The target was a C_GCAxxG_C_C family protein from Bacillota, with the sequence MTRMEETEALRARTDVHYNCCQSVLVPFADLCGLDKETAFKLGANFGSGMRHGSTCGAVTGALMVLGLAGKGADEATALMRRFREKNQVLDCANLLRLAKERGEERKCHCDRMVYEAVELLEELLGGE

The starting binder was a nanobody with the sequence EVQLVESGGGLVQAGGSLRLSCVASGISIRRSFLAWYRQPPGNERDWVATIGLGKTYYADSVKGRFTVSRDNAKNTLYLQMNSLEPEDTATYYCWDTKNNIWGQGTLVTVSS

Co-folded model of the target and the binder:
């Protein structure tokens, strides 16, 4: 199962809620030296922009993966720049405002944010 | 070269059906988030439907009437539109979010 396929499966679950951060982090847990339960707990308070509309949980989850994979400031900056080039902003509150202006359903928007972050991670990690 | 080309628009009476196609070339659509948007005359472009990896999403105004689907073998995105209303009149565009590419649009006119 690819990391993207696992991410899709987590976002489709109705029995356990995976927030945007968990949905990015958990599929990469093995690369990060974490078991999936620990990754789930680590990401638990980073959904909805750290529960306060700040930095998108998908972005924070991706930054956690980069750090644990031994990547530094250059990769982190590249991830955030490429995300912002596609989405204009990094914060959950403004991302949701822009999605609402387009008429896009919140779940659709949040799923798209997660998948874009996973894609950027795979590109920056070289397909690991 | 990467292109998206919409087709299948036309004139239809209220209550009728149309199937729109969006054919991709130069890229595979297999793992892309693909969206349909529409622009009513004189108005802003509005979201209609999205197909992601294993899930579909619909605007409230079209739920139950429109179905988005993908044929990977034909590299084509579809929008099946049923129970059409005059308010569905618009130019319909497809969007590949991965590559940030839009099609040229296909006009749908629903007469009362």
């Amino acid at each position: 199962m690819t990391r993207m396929e696992e991410t899709e499966a987590l976002r489709a679950r109705t029995d356990v809620h995976y927030n945007c951060c968990q949905s990015v982090l958990v599929p990469f847990a093995d690369l990060c030296g974490l078991d999936k339960e620990t990754a789930f707990k680590l990401g638990a308070n980073f959904g909805s922009g750290m529960r306060h509309g700040s930095t998108c949980g998908a972005v924070t989850g991706a930054l956690m993966v980069l750090g644990l994979a031994g990547k530094g400031a250059d990769e982190a900056t590249a991830l955030m720049r490429r995300f912002r080039e596609k989405n204009q902003v990094l914060d959950c509150a403004n991302l949701l405002r822009l999605a609402k202006e387009r008429g896009e359903e919140r779940k659709c928007h949040c799923d798209r944010m997660v998948y874009e972050a996973v894609e950027l991670l795979e590109e920056l990690l070289g397909g690991e | 070269e990467v292109q998206l080309v919409e087709s299948g628009g036309g004139l239809v009476q209220a209550g009728g059906s149309l199937r729109l196609s969006c054919v991709a070339s130069g890229i595979s659509i297999r793992r892309s988030f693909l969206a349909w948007y529409r622009q009513p005359p004189g108005n802003e472009r509005d979201w209609v439907a999205t197909i992601g990896l294993g899930k579909t999403y619909y605007a409230d105004s079209v739920k139950g009437r429109f179905t988005v689907s993908r044929d990977n073998a034909k590299n084509t995105l579809y929008l099946q539109m049923n129970s059409l209303e005059p308010e569905d009149t618009a130019t319909y565009y497809c969007w590949d979010t991965k590559n940030n590419i839009w099609g040229q649009g296909t006009l749908v006119t629903v007469s009362s």

The site comprised target helix residues around E8, at K86 and from R102 onward, with a loop at G103–E105. The nanobody met it with all three CDRs and with framework residue W47, which lay against that loop and shared a backbone hydrogen bond with target R102. Numbering is sequential along each chain and follows no antibody scheme. All mutations were in the binder, each variant being made from the best design so far, the parent. Structures and binding effects alike were computed, not measured, and may be mistaken.

The first variant was F33→L + G52→H. In CDR1, F33 had rested on target D111, R112 and Y115, while G52 in CDR2 had no steady partner. The pair was predicted to impair binding, and no reliable pose emerged to explain why.

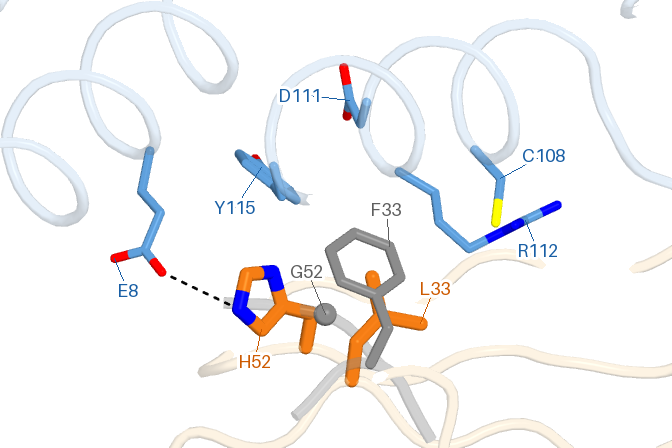
F33→L + G52→H beside target E8, D111, R112 and Y115, with old side chains gray, new ones orange and target residues blue. Here and below, any dashes link polar atoms that lie close in one sampled model; the description keeps to bonds found in a majority of the models.

G52→H + K55→T paired the same histidine with replacement of a CDR2 lysine lying near the like charge of target K107. Predicted binding was essentially unchanged. H52 hydrogen-bonded to target E8 and packed against Y115, but binder L53 lost its contact with Y115 and G54 its bond to E8, so gains and losses may have cancelled.

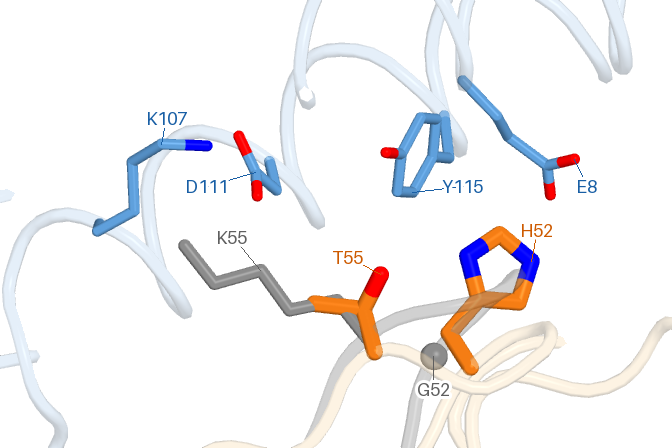
G52→H + K55→T with target E8, K107 and Y115.

In T50→L + G54→Y + Y57→H + T97→L, the outgoing residues had touched target C108, E8, the K107/C108/D111 patch and R112, respectively. The modelled interaction got weaker. The variant could not be placed with confidence, and no single mutation could be blamed.

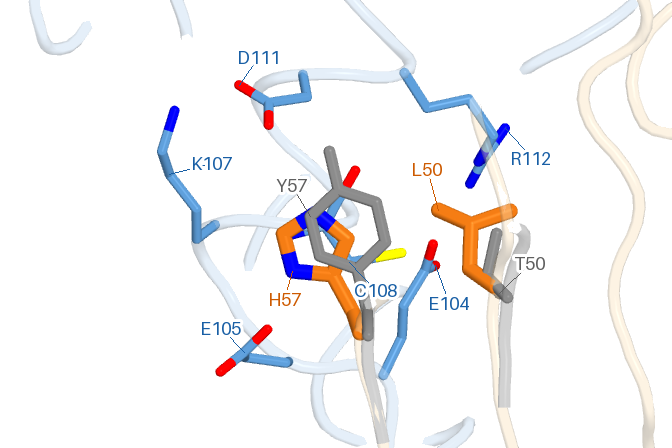
Y57→H and T50→L, overlaid on the parent's pose, near target K107, C108 and D111.

S28→L + S32→T + G54→R + K98→R changed two CDR1 serines without steady contacts, the glycine bonded to target E8, and a CDR3 lysine salt-bridged to target E119. The calculation disfavored it, leaving both the pose and the cause uncertain.

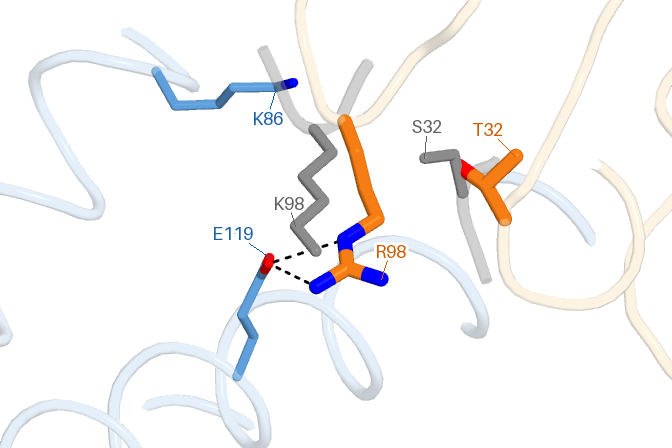
K98→R and S32→T with target K86 and E119.

Next came T50→D + L53→Y + K55→H + T97→N. L53 had packed against target M4, E8 and Y115, and the other three lay by target C108, K107 and R112. This variant was expected to be a weaker binder, and it yielded no dependable contacts to interpret.

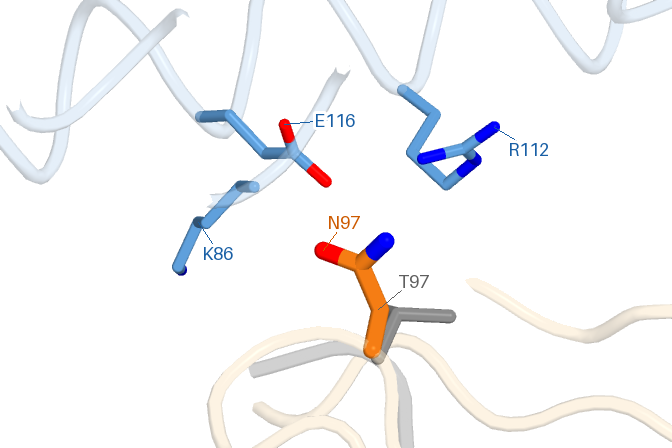
T97→N, overlaid on the parent's pose, near target K86, R112 and E116.

R31→H + T97→D altered a CDR1 arginine that only grazed target T2 and a CDR3 threonine resting on target R112. It was predicted to boost binding greatly and became the parent. H31 made no steady contact, whereas D97 formed salt bridges with target K86 and R112 and a backbone hydrogen bond to K86, despite the nearby negative charge of target E116. Binder Y37 and W95 also gained packing on target R102 and R112, respectively. A polar group engaging both basic residues probably explained the gain, although the two mutations were not tested separately.

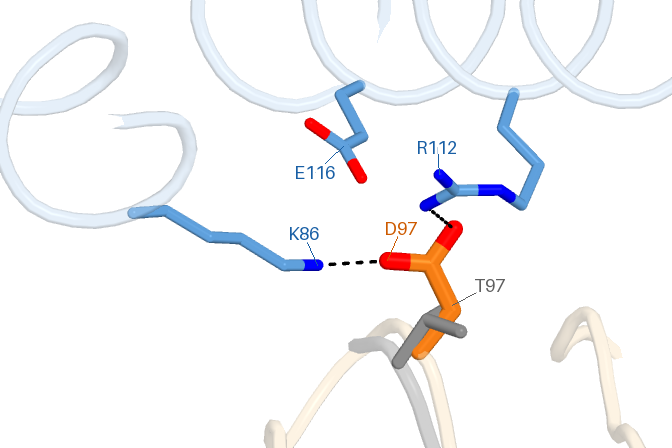
T97→D with target K86, R112 and E116.

G54→R, made alone, put a long side chain on a residue that had bonded to target E8 through its backbone. The modelled interaction got stronger, and the mutation was kept. R54 preserved the bond and added packing against E8, though binder D97 lost its packing on target R112. The added contact, perhaps helped by positive charge near a glutamate, was a plausible cause, but no salt bridge appeared.

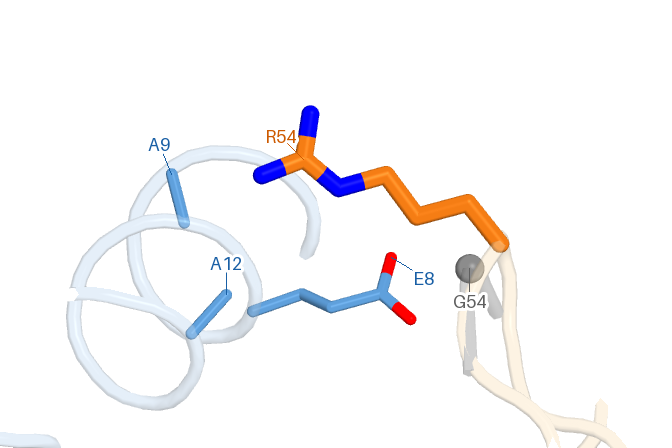
G54→R with target E8, A9 and A12.

L53→I + Y57→H + W95→F + K98→F involved CDR2 contacts with target E8, Y115 and the D111 patch, and CDR3 contacts with target R112 and E119. It was strongly disfavored by the calculation. No trustworthy pose resulted, although phenylalanine could not have preserved the salt bridge of binder K98.

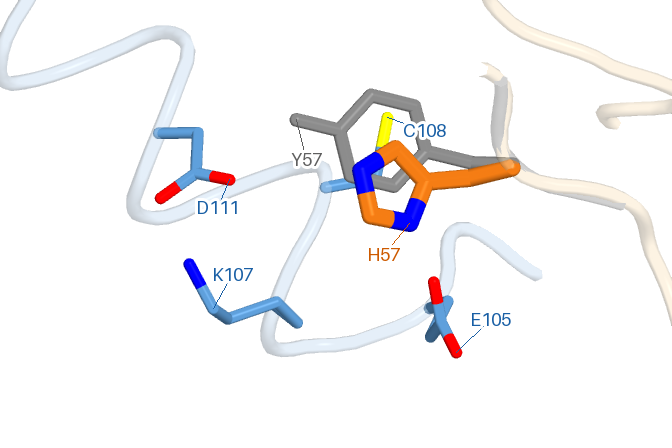
Y57→H, overlaid on the parent's pose, near target K107, C108 and D111.

F33→L + G52→H + L53→I + K55→T changed the ring lying on target D111, R112 and Y115, a glycine and a leucine beside target E8, and the lysine near target K107. The combination was predicted to improve binding, and all four mutations were carried forward. L33 retained packing on target R112 and Y115. H52 lay against target M4, E8 and Y115, both H52 and T55 hydrogen-bonded to E8, and I53 packed against it. Binder Y57 gained a hydrogen bond to target Y115, and K98 a salt bridge to target E123. Enclosing E8 with donors while removing a repulsion likely helped. Three of these mutations had brought no benefit in earlier pairs, suggesting that their value depended on context.

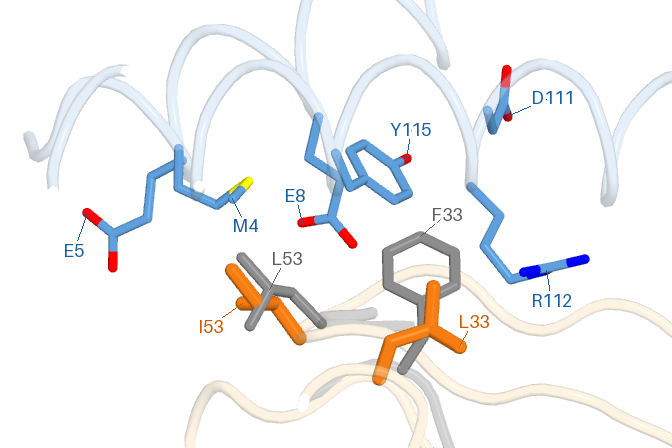
L53→I and F33→L with target M4, E8, R112 and Y115.

H52→D + N100→E placed acids at the histidine bonded to target E8 and at a CDR3 asparagine touching target K86. The modelled interaction became much weaker. The pose was unresolved, but repulsion between binder D52 and target E8 was a reasonable suspect.

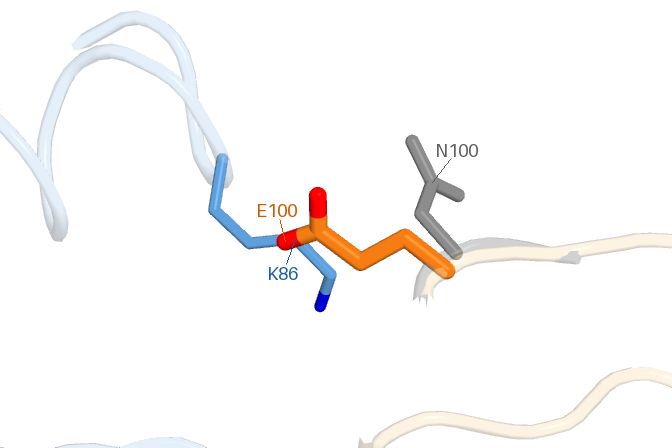
N100→E, overlaid on the parent's pose, beside target K86.

T55→P + D97→N replaced the threonine hydrogen-bonded to target E8 and the aspartate bridging target K86 and R112. The calculation showed no clear preference, so the parent stood. P55 lost its bonds to E8, while binder I53 and R54 gained bonds to target E8 and E5. N97 hydrogen-bonded to target K86, R112 and E116, suggesting that a neutral amide could offset the lost salt bridges, partly by avoiding repulsion from E116.

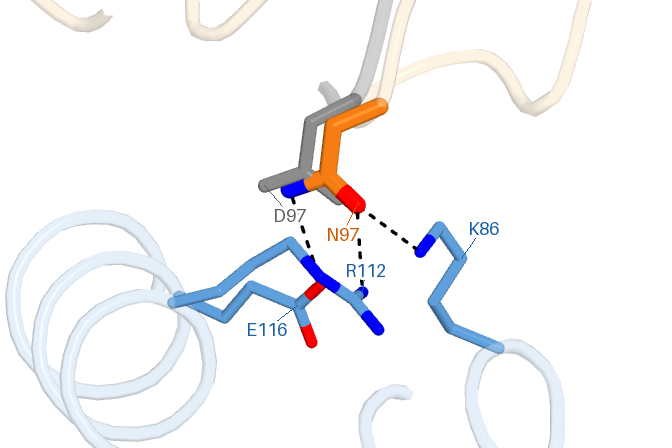
D97→N with target K86, R112 and E116.

L33→P + R54→K + Y57→E + D97→N spanned the site, changing residues in contact with target Y115, E8, D111 and K86, among others. A far weaker binder was expected, and no pose was convincing. Proline may have distorted the binder backbone, or glutamate may have been repelled by target D111.

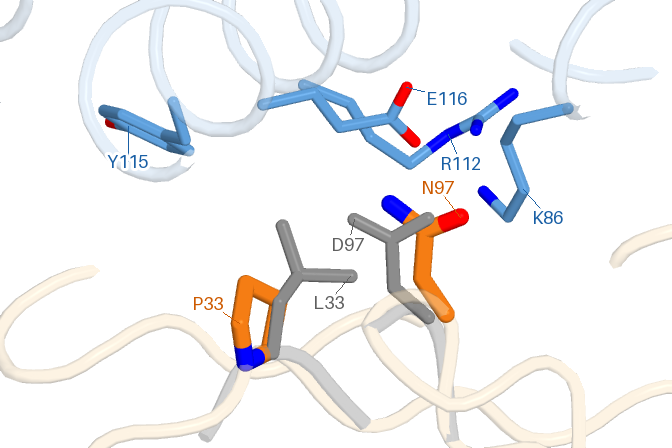
D97→N and L33→P, overlaid on the parent's pose, near target K86, R112, Y115 and E116.

L33→V + D97→R shortened the side chain on target R112 and Y115 and reversed the charge facing target K86 and R112. This was predicted to diminish binding sharply. R97 formed salt bridges with target E116 and E119 but sat near the positive K86, and V33 scarcely reached its partners. Binder K98 and N100 also lost contact with target E123 and K86, respectively. The new bridges apparently could not repay these losses.

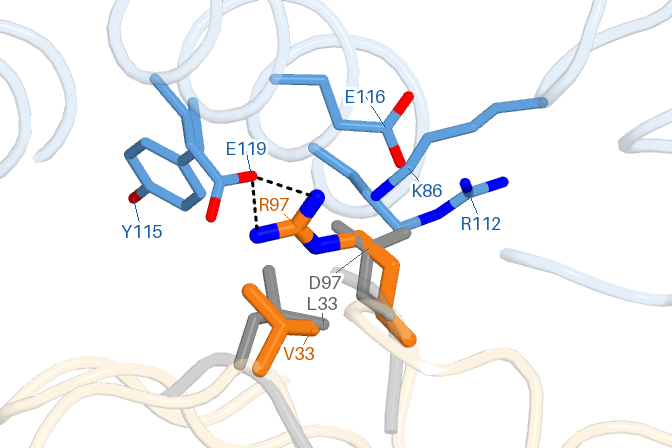
D97→R and L33→V with target K86, R112, Y115, E116 and E119.

I53→L + R54→I concerned two neighbors of target E8, one packed against it and one bonded through the backbone. The pair was predicted to impair binding. Yet L53 added packing on target M4 and E5, and I54 kept the bond, so the contacts did not explain the result.

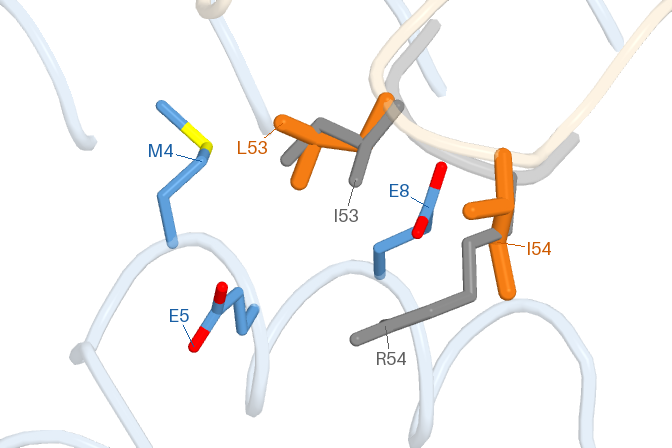
I53→L + R54→I with target M4, E5 and E8.

The residues changed in L33→V + T50→N + I53→F + Y57→M had together covered target E8, K107, C108, D111, R112 and Y115. The calculation heavily disfavored this variant and gave no reliable placement. Losing the tyrosine's hydrogen bonds was one of several possible causes.

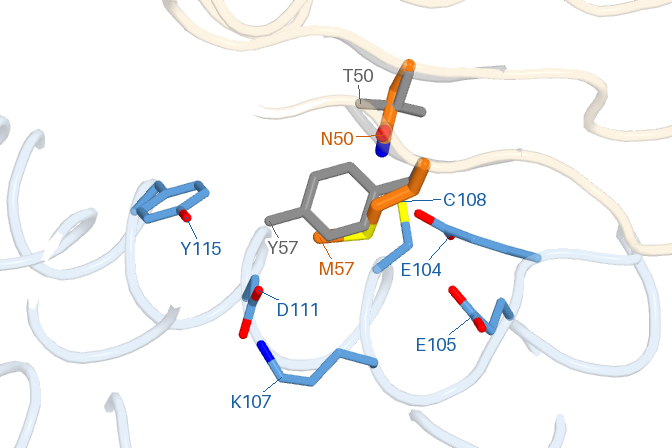
Y57→M and T50→N, overlaid on the parent's pose, near target K107, C108, D111 and Y115.

L33→H + W95→K exchanged two side chains that packed against target R112. The result was expected to be a much weaker binder. H33 kept the leucine's partners, but K95 made no steady contact, binder D97 lost both salt bridges, and binder Y37 left target R102. The tryptophan may have supported this region in a way that a flexible, positive lysine could not.

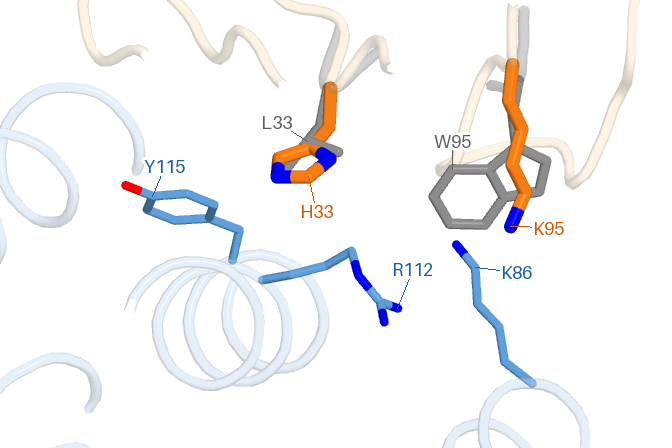
L33→H + W95→K with target K86, R112 and Y115.

T50→L + Y57→L + W95→D + D97→R altered two CDR2 residues lying on target C108 and two CDR3 residues lying on target R112. The modelled interaction weakened greatly. With the pose uncertain, a loss of polar anchors in both loops could only be surmised.

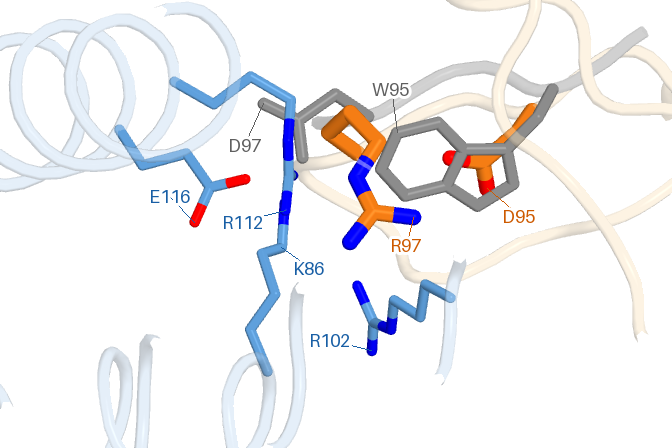
D97→R and W95→D with target K86, R102, R112 and E116.

Y57→F removed only the hydroxyl from a tyrosine that packed against target K107, C108 and D111 and hydrogen-bonded to D111 and Y115. It was predicted to diminish binding. F57 stayed on K107 and C108 but lost both bonds and the packing on D111, implying that the hydroxyl contributed beyond the ring itself.

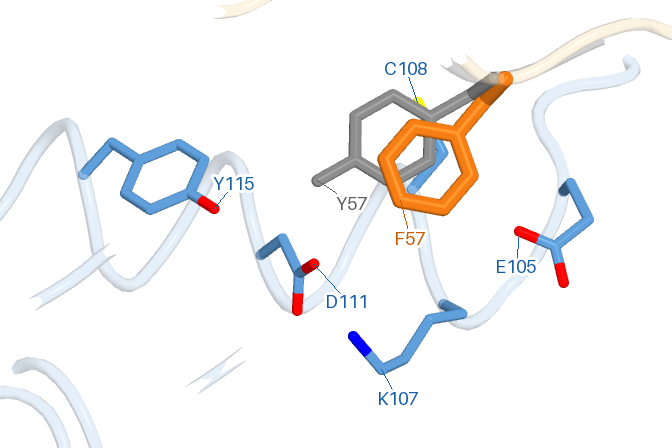
Y57→F with target K107, C108, D111 and Y115.

The best design carried R31→H + F33→L + G52→H + L53→I + G54→R + K55→T + T97→D. Its interface was modelled with confidence, and it was predicted to bind far better than the starting nanobody. Its sequence was EVQLVESGGGLVQAGGSLRLSCVASGISIRHSLLAWYRQPPGNERDWVATIHIRTTYYADSVKGRFTVSRDNAKNTLYLQMNSLEPEDTATYYCWDDKNNIWGQGTLVTVSS

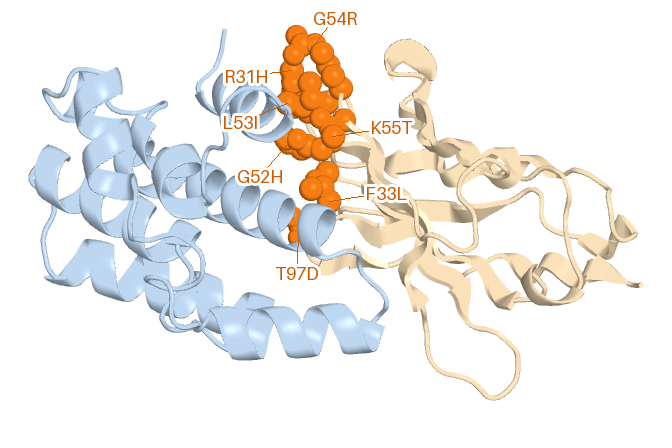
The final complex, with the target pale blue, the binder pale orange and side chains that differ from the start as orange spheres.

Overall, the predictions favored a short polar side chain at binder position 97 to engage target K86 and R112, with aspartate retained and asparagine comparable in one pairing. They favored tyrosine at 57, offering a ring to target K107 and C108 and a hydroxyl to D111 and Y115. Around target E8 they preferred arginine over glycine at binder 54, along with the donors H52 and T55 and the nonpolar I53, although these three arrived together with L33. Binder L33 and W95 supplied bulk against target R112, K98 supplied positive charge to target E119 and E123, and W47, never varied, lay along the target loop. Disfavored variants included those with positive charge at binder 95 or 97, an acid at 52, valine or proline at 33, or a replacement for Y57, though among these only Y57→F was tested in isolation.